The chemical problem here is a surface that asks for two things at once. The target is the lysozyme inhibitor LprI-like N-terminal domain-containing protein from Noviherbaspirillum sp. Root189, and its binding site is built mostly from helices. Greasy leucine, isoleucine and methionine side chains form a nonpolar patch, acidic side chains are scattered around it, and a glycine-bearing loop lies at one side. A binder must cover the patch while giving the acids suitable partners. Every structure and every outcome described below was calculated, not observed in an experiment.

Target sequence: MNMVKQFQSHIERRRVALLLAALFMATAGTQANANECTEADLKFSKEYDSCMDKSGGVTVDMRACIHNELERQDVRLNRVYQKYSASLVPNVLKSLREAQRAWIQYRNKDCAWAGAPDENATLGPLIIDGCHLDMTVRRANEFESLLSPR

Starting binder sequence: MNRYEYKRKILQQIIESIDRATKKFSKKFKGSDKEYLVEKLEKMIEELKNTDDDDKKEEIIEEAVKIVREVRR

Predicted structure:
């Protein structure tokens, strides 16, 4: 069941949902109070924080911490996405699905690009993994914000 | 967030992780054979805090992590 492999489940979810351009421009929203965009607003688990604290900067250990948090945040993203999607009329739902699918592809490629200059160093995979985690958390926060009454 | 922001964020997370480990090592290994390694880490962390060059940070981090592994051995 949760055997959808931690990394494979992250990969499989990349195809589920897309909303790219608006989120790529998430820096533009002043009304983004939805302003999800400060580091202090990122919702990492206590488990992640403790794991990273114990890693001592060792790449293998840091990557394990990030991968475990990615699994948790992918579950969260799917949950808030499905909850928001359930409130939508068909034409809006169709547009959201298309955008979320594009967002998954954008995330995968943007994070690969972010790590590419360092691909021959241990830093490269960390940059890629950190990018995936950061974008996933920010996306989940955005859908969660859309669920809040205004 | 752009590519340079992700690299910079990761570098900072690594530095903070090394710093926290080093503070624990300082208490645990005071007076031991490993104290010289912990003192080297402390100096490297101070250098990292005063360095703005990400490439230079990366070089120092690689060496510091080798020392962390040696202390934990």
């Amino acid at each position: 069941m949760n055997m959808v492999k931690q990394f494979q489940s992250h990969i499989e979810r990349r195809r589920v949902a897309l909303l790219l351009a608006a989120l790529f421009m998430a820096t533009a929203g002043t009304q983004a109070n939805a302003n999800e965009c400060t580091e202090a607003d990122l919702k990492f688990s206590k488990e992640y924080d403790s794991c990273m604290d114990k890693s001592g900067g060792v790449t293998v250990d840091m990557r394990a911490c990030i991968h475990n948090e990615l699994e948790r945040q992918d579950v969260r993203l799917n949950r808030v996405y499905q909850k928001y999607s359930a409130s939508l009329v068909p034409n809006v739902l169709k547009s959201l699905r298309e955008a979320q699918r594009a967002w998954i592809q954008y995330r995968n490629k943007d994070c690969a690009w972010a790590g590419a200059p360092d691909e021959n160093a241990t830093l490269g995979p960390l940059i890629i993994d950190g990018c995936h985690l950061d974008m996933t958390v920010r996306r989940a926060n955005e859908f969660e914000s859309l669920l809040s009454p205004r | 967030m752009n590519r340079y922001e992700y690299k910079r964020k990761i570098l900072q997370q690594i530095i903070e992780s090394i710093d926290r480990a080093t503070k624990k090592f300082s208490k645990k290994f005071k007076g031991s054979d490993k104290e010289y390694l912990v003192e080297k880490l402390e100096k490297m962390i101070e250098e990292l805090k005063n360095t703005d060059d990400d490439d230079k940070k990366e070089e120092i981090i690689e060496e510091a992590v080798k020392i962390v592994r040696e202390v934990r051995r």

The starting binder, a 73-residue minibinder, met the target with helices 1 and 3. In helix 1, I10, L11 and I14 covered the target's L123, L126, I127 and M62. Around them, R3 and K7 paired with the target's D118, K9 with D134, and R20 and K24 with D53. Helix 3 placed V65, V68 and R69 against the target's G56, G57 and V58, while R72 hydrogen-bonded to the backbone of K54 and S55. This was the first parent sequence.

The first candidate carried A21T, in helix 1, and its predicted affinity was about the same as the parent's. A21 had made only slight contact with the target's G56. T21 rested against G56 and its side chain hydrogen-bonded to the backbone of D53. That small polar gain was apparently worth little, and the parent sequence kept A21.

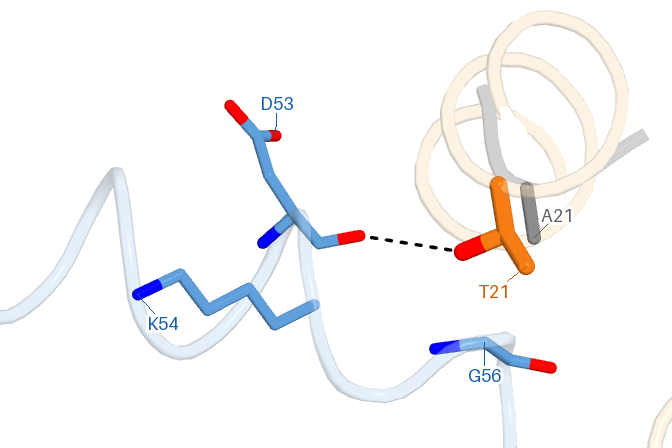
A21T near target residues D53, K54 and G56, with the old side chain gray, the new one orange and the target's residues blue. Only one of the repeated predictions is pictured each time, with dashes for its possible hydrogen bonds; some don't hold up in repeat predictions, and the text doesn't count them.

Next came Y6W, also in helix 1, which left predicted binding essentially unchanged. Y6 had touched the target's C131 and D134; the larger W6 reached A114 and M135 as well. One broad aromatic ring probably did much the same job as the other. Y6 stayed.

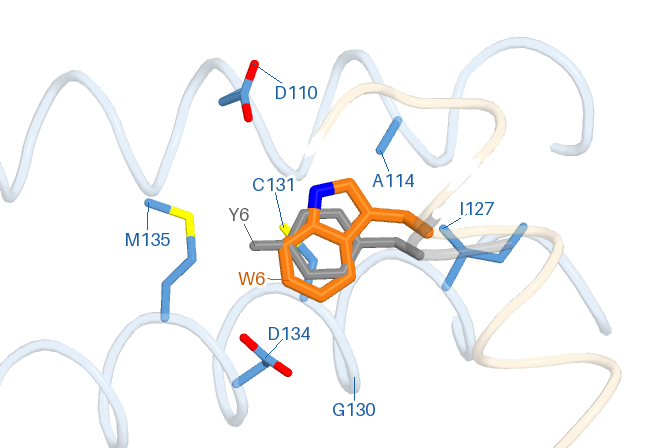
Y6W beside target residues A114, C131, D134 and M135.

The substitution R3P, near the start of helix 1, was predicted to strengthen binding. R3 had lain against the target's W113, A114 and P117, hydrogen-bonded to the backbone of A114 and formed a salt bridge with D118. P3 kept the three nonpolar contacts but gave up both polar ones. The contacts alone do not explain the gain, though a compact, nonpolar side chain may suit this patch. P3 entered the parent sequence.

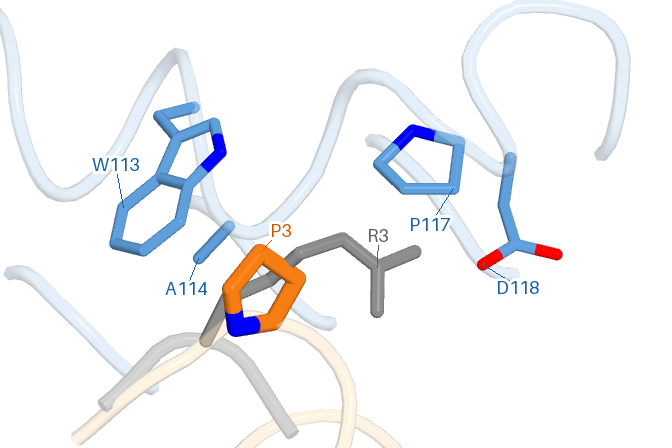
R3P facing target residues W113, A114, P117 and D118.

The same position was then changed again, by P3F, and the modelled interface deteriorated. P3 had rested on the target's W113, A114 and P117, whereas F3 made only slight contact with A114. The ring may simply have been too large to fit where proline did. The parent sequence kept P3.

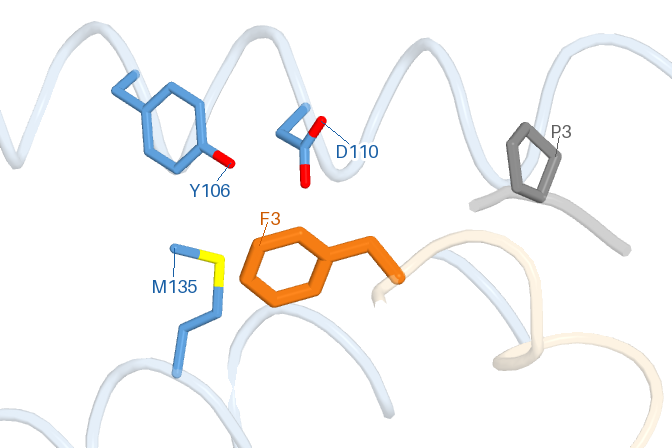
P3F near target residues Y106, D110 and M135, with the old binder laid onto the new pose.

With E58Q the work moved to helix 3, and predicted affinity did not change appreciably. E58 sat close to the target's D118, an unfavorable pairing of like charges. Q58, which is neutral, rested on L123 instead. Removing the repulsion would be expected to help, but any benefit was apparently too small to show. E58 remained.

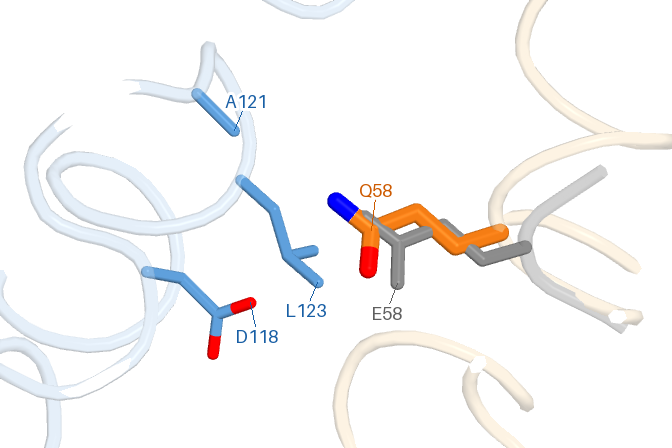
E58Q by target residues D118, A121 and L123.

I10M, in the middle of the helix 1 contact surface, increased predicted affinity. I10 had packed against the target's L126 and I127; M10 kept both and added L123. A longer, flexible nonpolar side chain probably covered more of this greasy patch. M10 was carried forward.

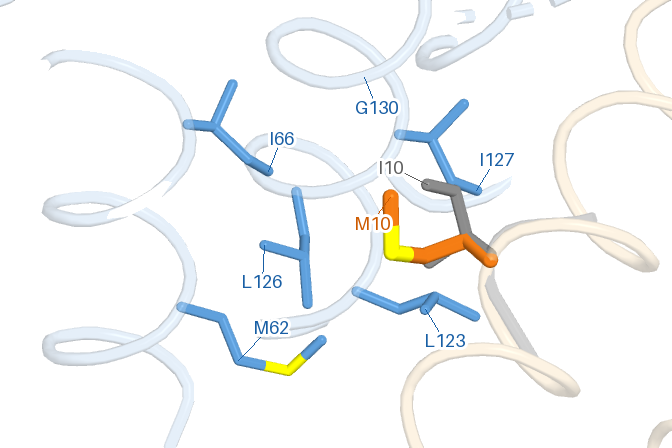
I10M over target residues L123, L126 and I127.

R20K, farther along helix 1, also gave stronger predicted binding. R20 and K20 made the same recorded contacts, each lying against the target's D53 and forming a salt bridge with it. The contacts therefore do not explain the improvement; they show only that the positive charge was preserved. K20 joined the parent sequence.

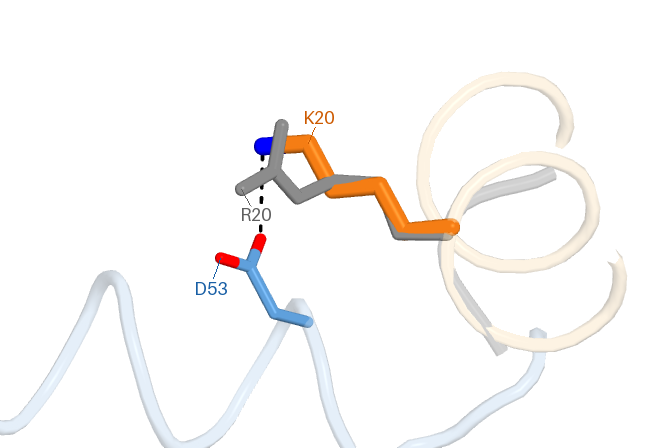
R20K at target residue D53.

For L11M, in helix 1, predicted binding was no different in any meaningful way. Both L11 and M11 rested on the target's L123. The two side chains are similar in size and both nonpolar, which probably accounts for the tie. L11 was retained.

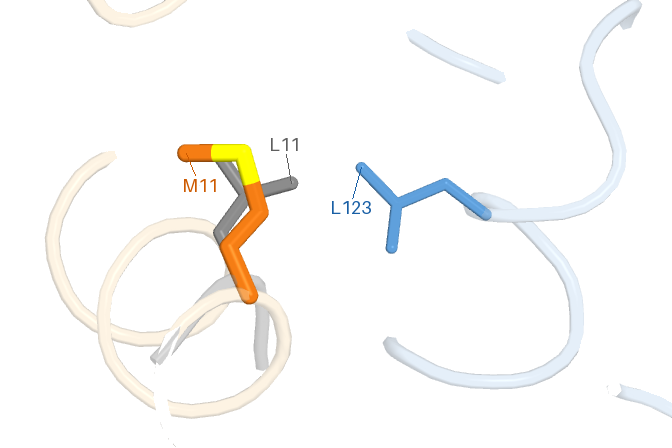
L11M against target residue L123.

One candidate combined I14T in helix 1 with R72T in helix 3, and the pair was predicted to weaken binding. I14 had packed on the target's M62 and L126; T14 kept M62 and touched G57, but lost L126. R72 had hydrogen-bonded to the backbone of K54 and S55, while T72 had no lasting contact with the target. Both new side chains are shorter, so lost reach is a likely cause, but the blame cannot be divided between them. The parent sequence kept I14 and R72.

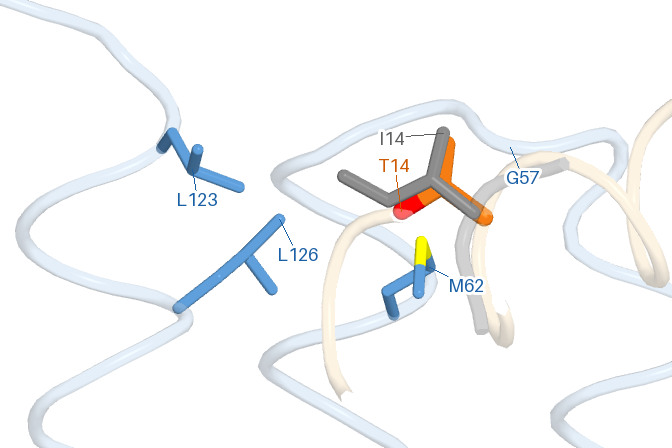
I14T near target residues G57, M62, L123 and L126.

I14R tested position 14 alone, and the modelled interface held level with the parent's. R14 kept I14's contacts with the target's M62 and L126 and added hydrogen bonds to T59 and to the backbone of G57. The long carbon chain of arginine probably stood in for isoleucine's nonpolar surface, with the new polar contacts adding little overall. I14 stayed in place.

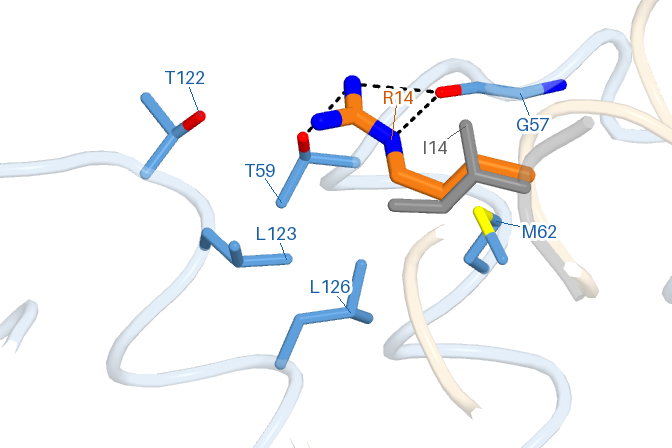
I14R among target residues G57, T59, M62 and L126.

S17R/A21N changed two helix 1 positions together, and predicted affinity decreased sharply. S17 had hydrogen-bonded to the backbone of the target's M52. R17 kept that bond, packed on M52 and formed a salt bridge with D53, while N21 rested on G56. Elsewhere, K20 no longer packed against D53, and V65 and V68 lost their contacts with the glycines. R17 may have competed with K20 for the same acid, but the two substitutions were not separated. S17 and A21 were kept.

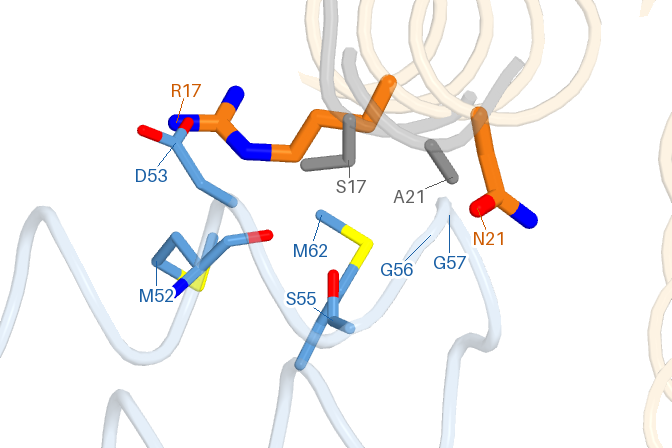
S17R/A21N beside target residues M52, D53, G56 and G57.

At position 6, Y6F made predicted binding weaker. Y6 had touched the target's A114, C131 and D134; F6 kept the last two and lost A114. Phenylalanine lacks tyrosine's polar hydroxyl, which may matter next to an acid such as D134. Y6 was retained.

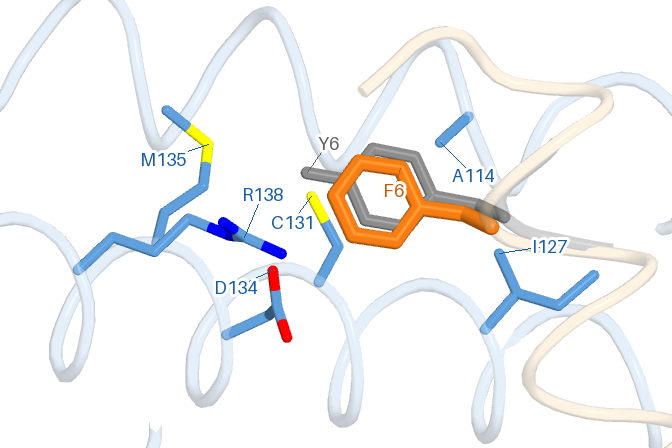
Y6F near target residues A114, C131 and D134.

Y6R/S17A, both in helix 1, improved the modelled interface. R6 kept Y6's contacts with the target's A114 and C131 and turned the one with D134 into a salt bridge. A17 lost S17's hydrogen bond to the backbone of M52 and made only slight contacts around the loop. The new charge pairing is a plausible source of the gain, but neither substitution was tried alone from this parent. Both R6 and A17 were carried forward.

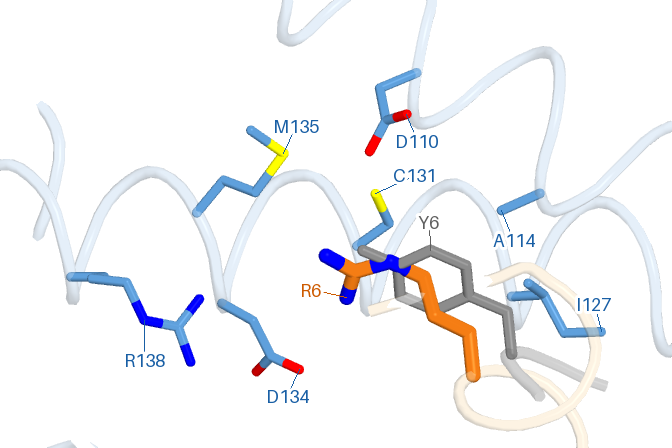
Y6R facing target residues A114, C131 and D134.

E16K reversed a charge in helix 1, with predicted affinity staying about where it was. E16 had no lasting contact with the target, and K16 came only slightly within reach of D53. Opposite charges attract, but this contact was probably too slight to count. E16 remained.

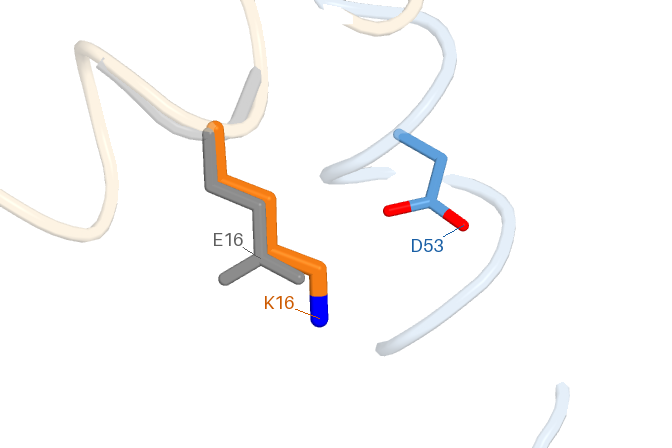
E16K near target residue D53.

A21R returned to position 21 and produced no clear change in predicted binding. A21 had made slight contact with the target's D53 and G56, while R21 lay against K54 and G56. At the same time, R72 lost its hydrogen bond to the backbone of K54. Any gain from the larger side chain may have been offset by bringing its positive charge up to K54. A21 was kept.

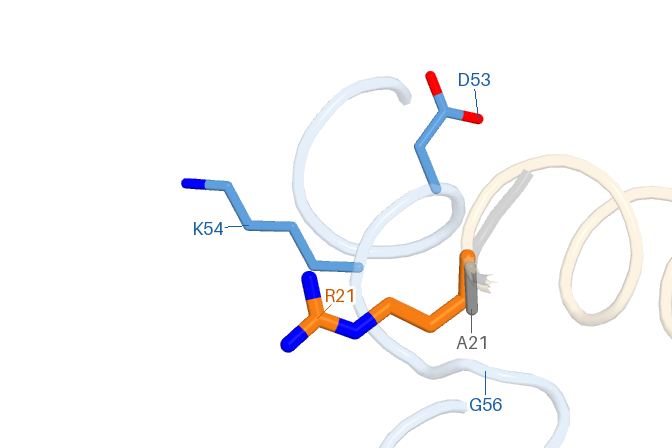
A21R by target residues D53, K54 and G56.

K7R, in helix 1, was predicted to bind about as well as its parent. Both K7 and R7 formed a salt bridge with the target's D118 and packed on L123 and I127, though R7 no longer packed on D118. Keeping the positive charge probably kept most of the interaction. K7 stayed.

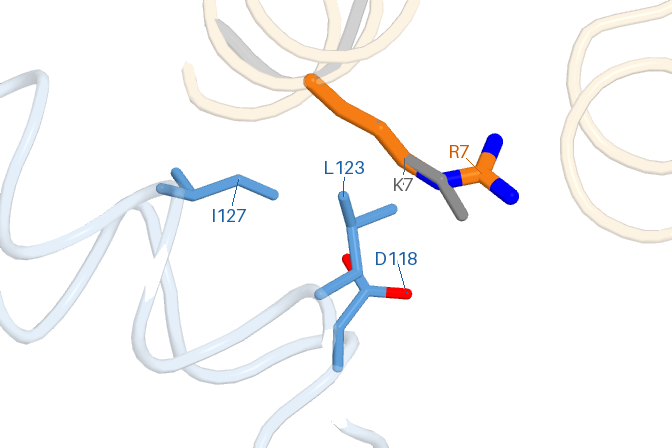
K7R at target residues D118, L123 and I127, with the old binder laid onto the new pose.

The overall best was therefore the Y6R/S17A candidate, which also carried R3P, I10M and R20K. Its predicted binding was far stronger than the starting design's.

Final binder sequence: MNPYERKRKMLQQIIEAIDKATKKFSKKFKGSDKEYLVEKLEKMIEELKNTDDDDKKEEIIEEAVKIVREVRR

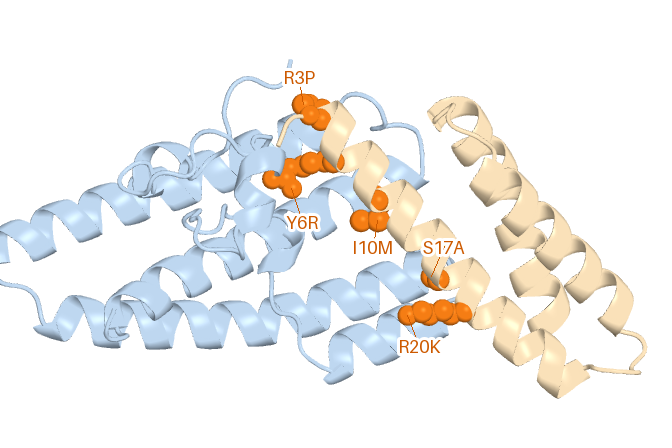
The whole final complex, with the target pale blue, the binder pale orange and the side chains that differ from the start shown as orange spheres.

What this target wants, as far as the predictions show, is a nonpolar strip on helix 1 flanked by positive charges. At position 10, they favor long, flexible methionine over isoleucine against L123, L126 and I127. Position 11 accepts leucine or methionine. Position 14 needs enough length to reach M62 and L126, which isoleucine and arginine both have; threonine looks risky, though it was tried only alongside R72T.

The acids call for basic partners. Lysine is favored at position 20 opposite D53, and lysine or arginine serves at position 7 opposite D118. At position 6, arginine can pair with D134, though its benefit was seen only together with S17A. Tyrosine and tryptophan were equivalent there, and phenylalanine is better avoided.

Position 3 favors compact proline over both arginine and bulky phenylalanine. Near the glycine loop, alanine at position 17 belongs to the best design, whereas arginine there, combined with A21N, accompanied the largest predicted loss. Position 21 tolerated alanine, threonine or arginine. On helix 3, V65, V68, R69 and R72 complete the modelled interface; R72 is worth keeping for its contacts with K54, S55 and D61, though its own contribution was never isolated. The broader lesson is that an added contact is not always a predicted gain: several candidates acquired new ones and came out no better.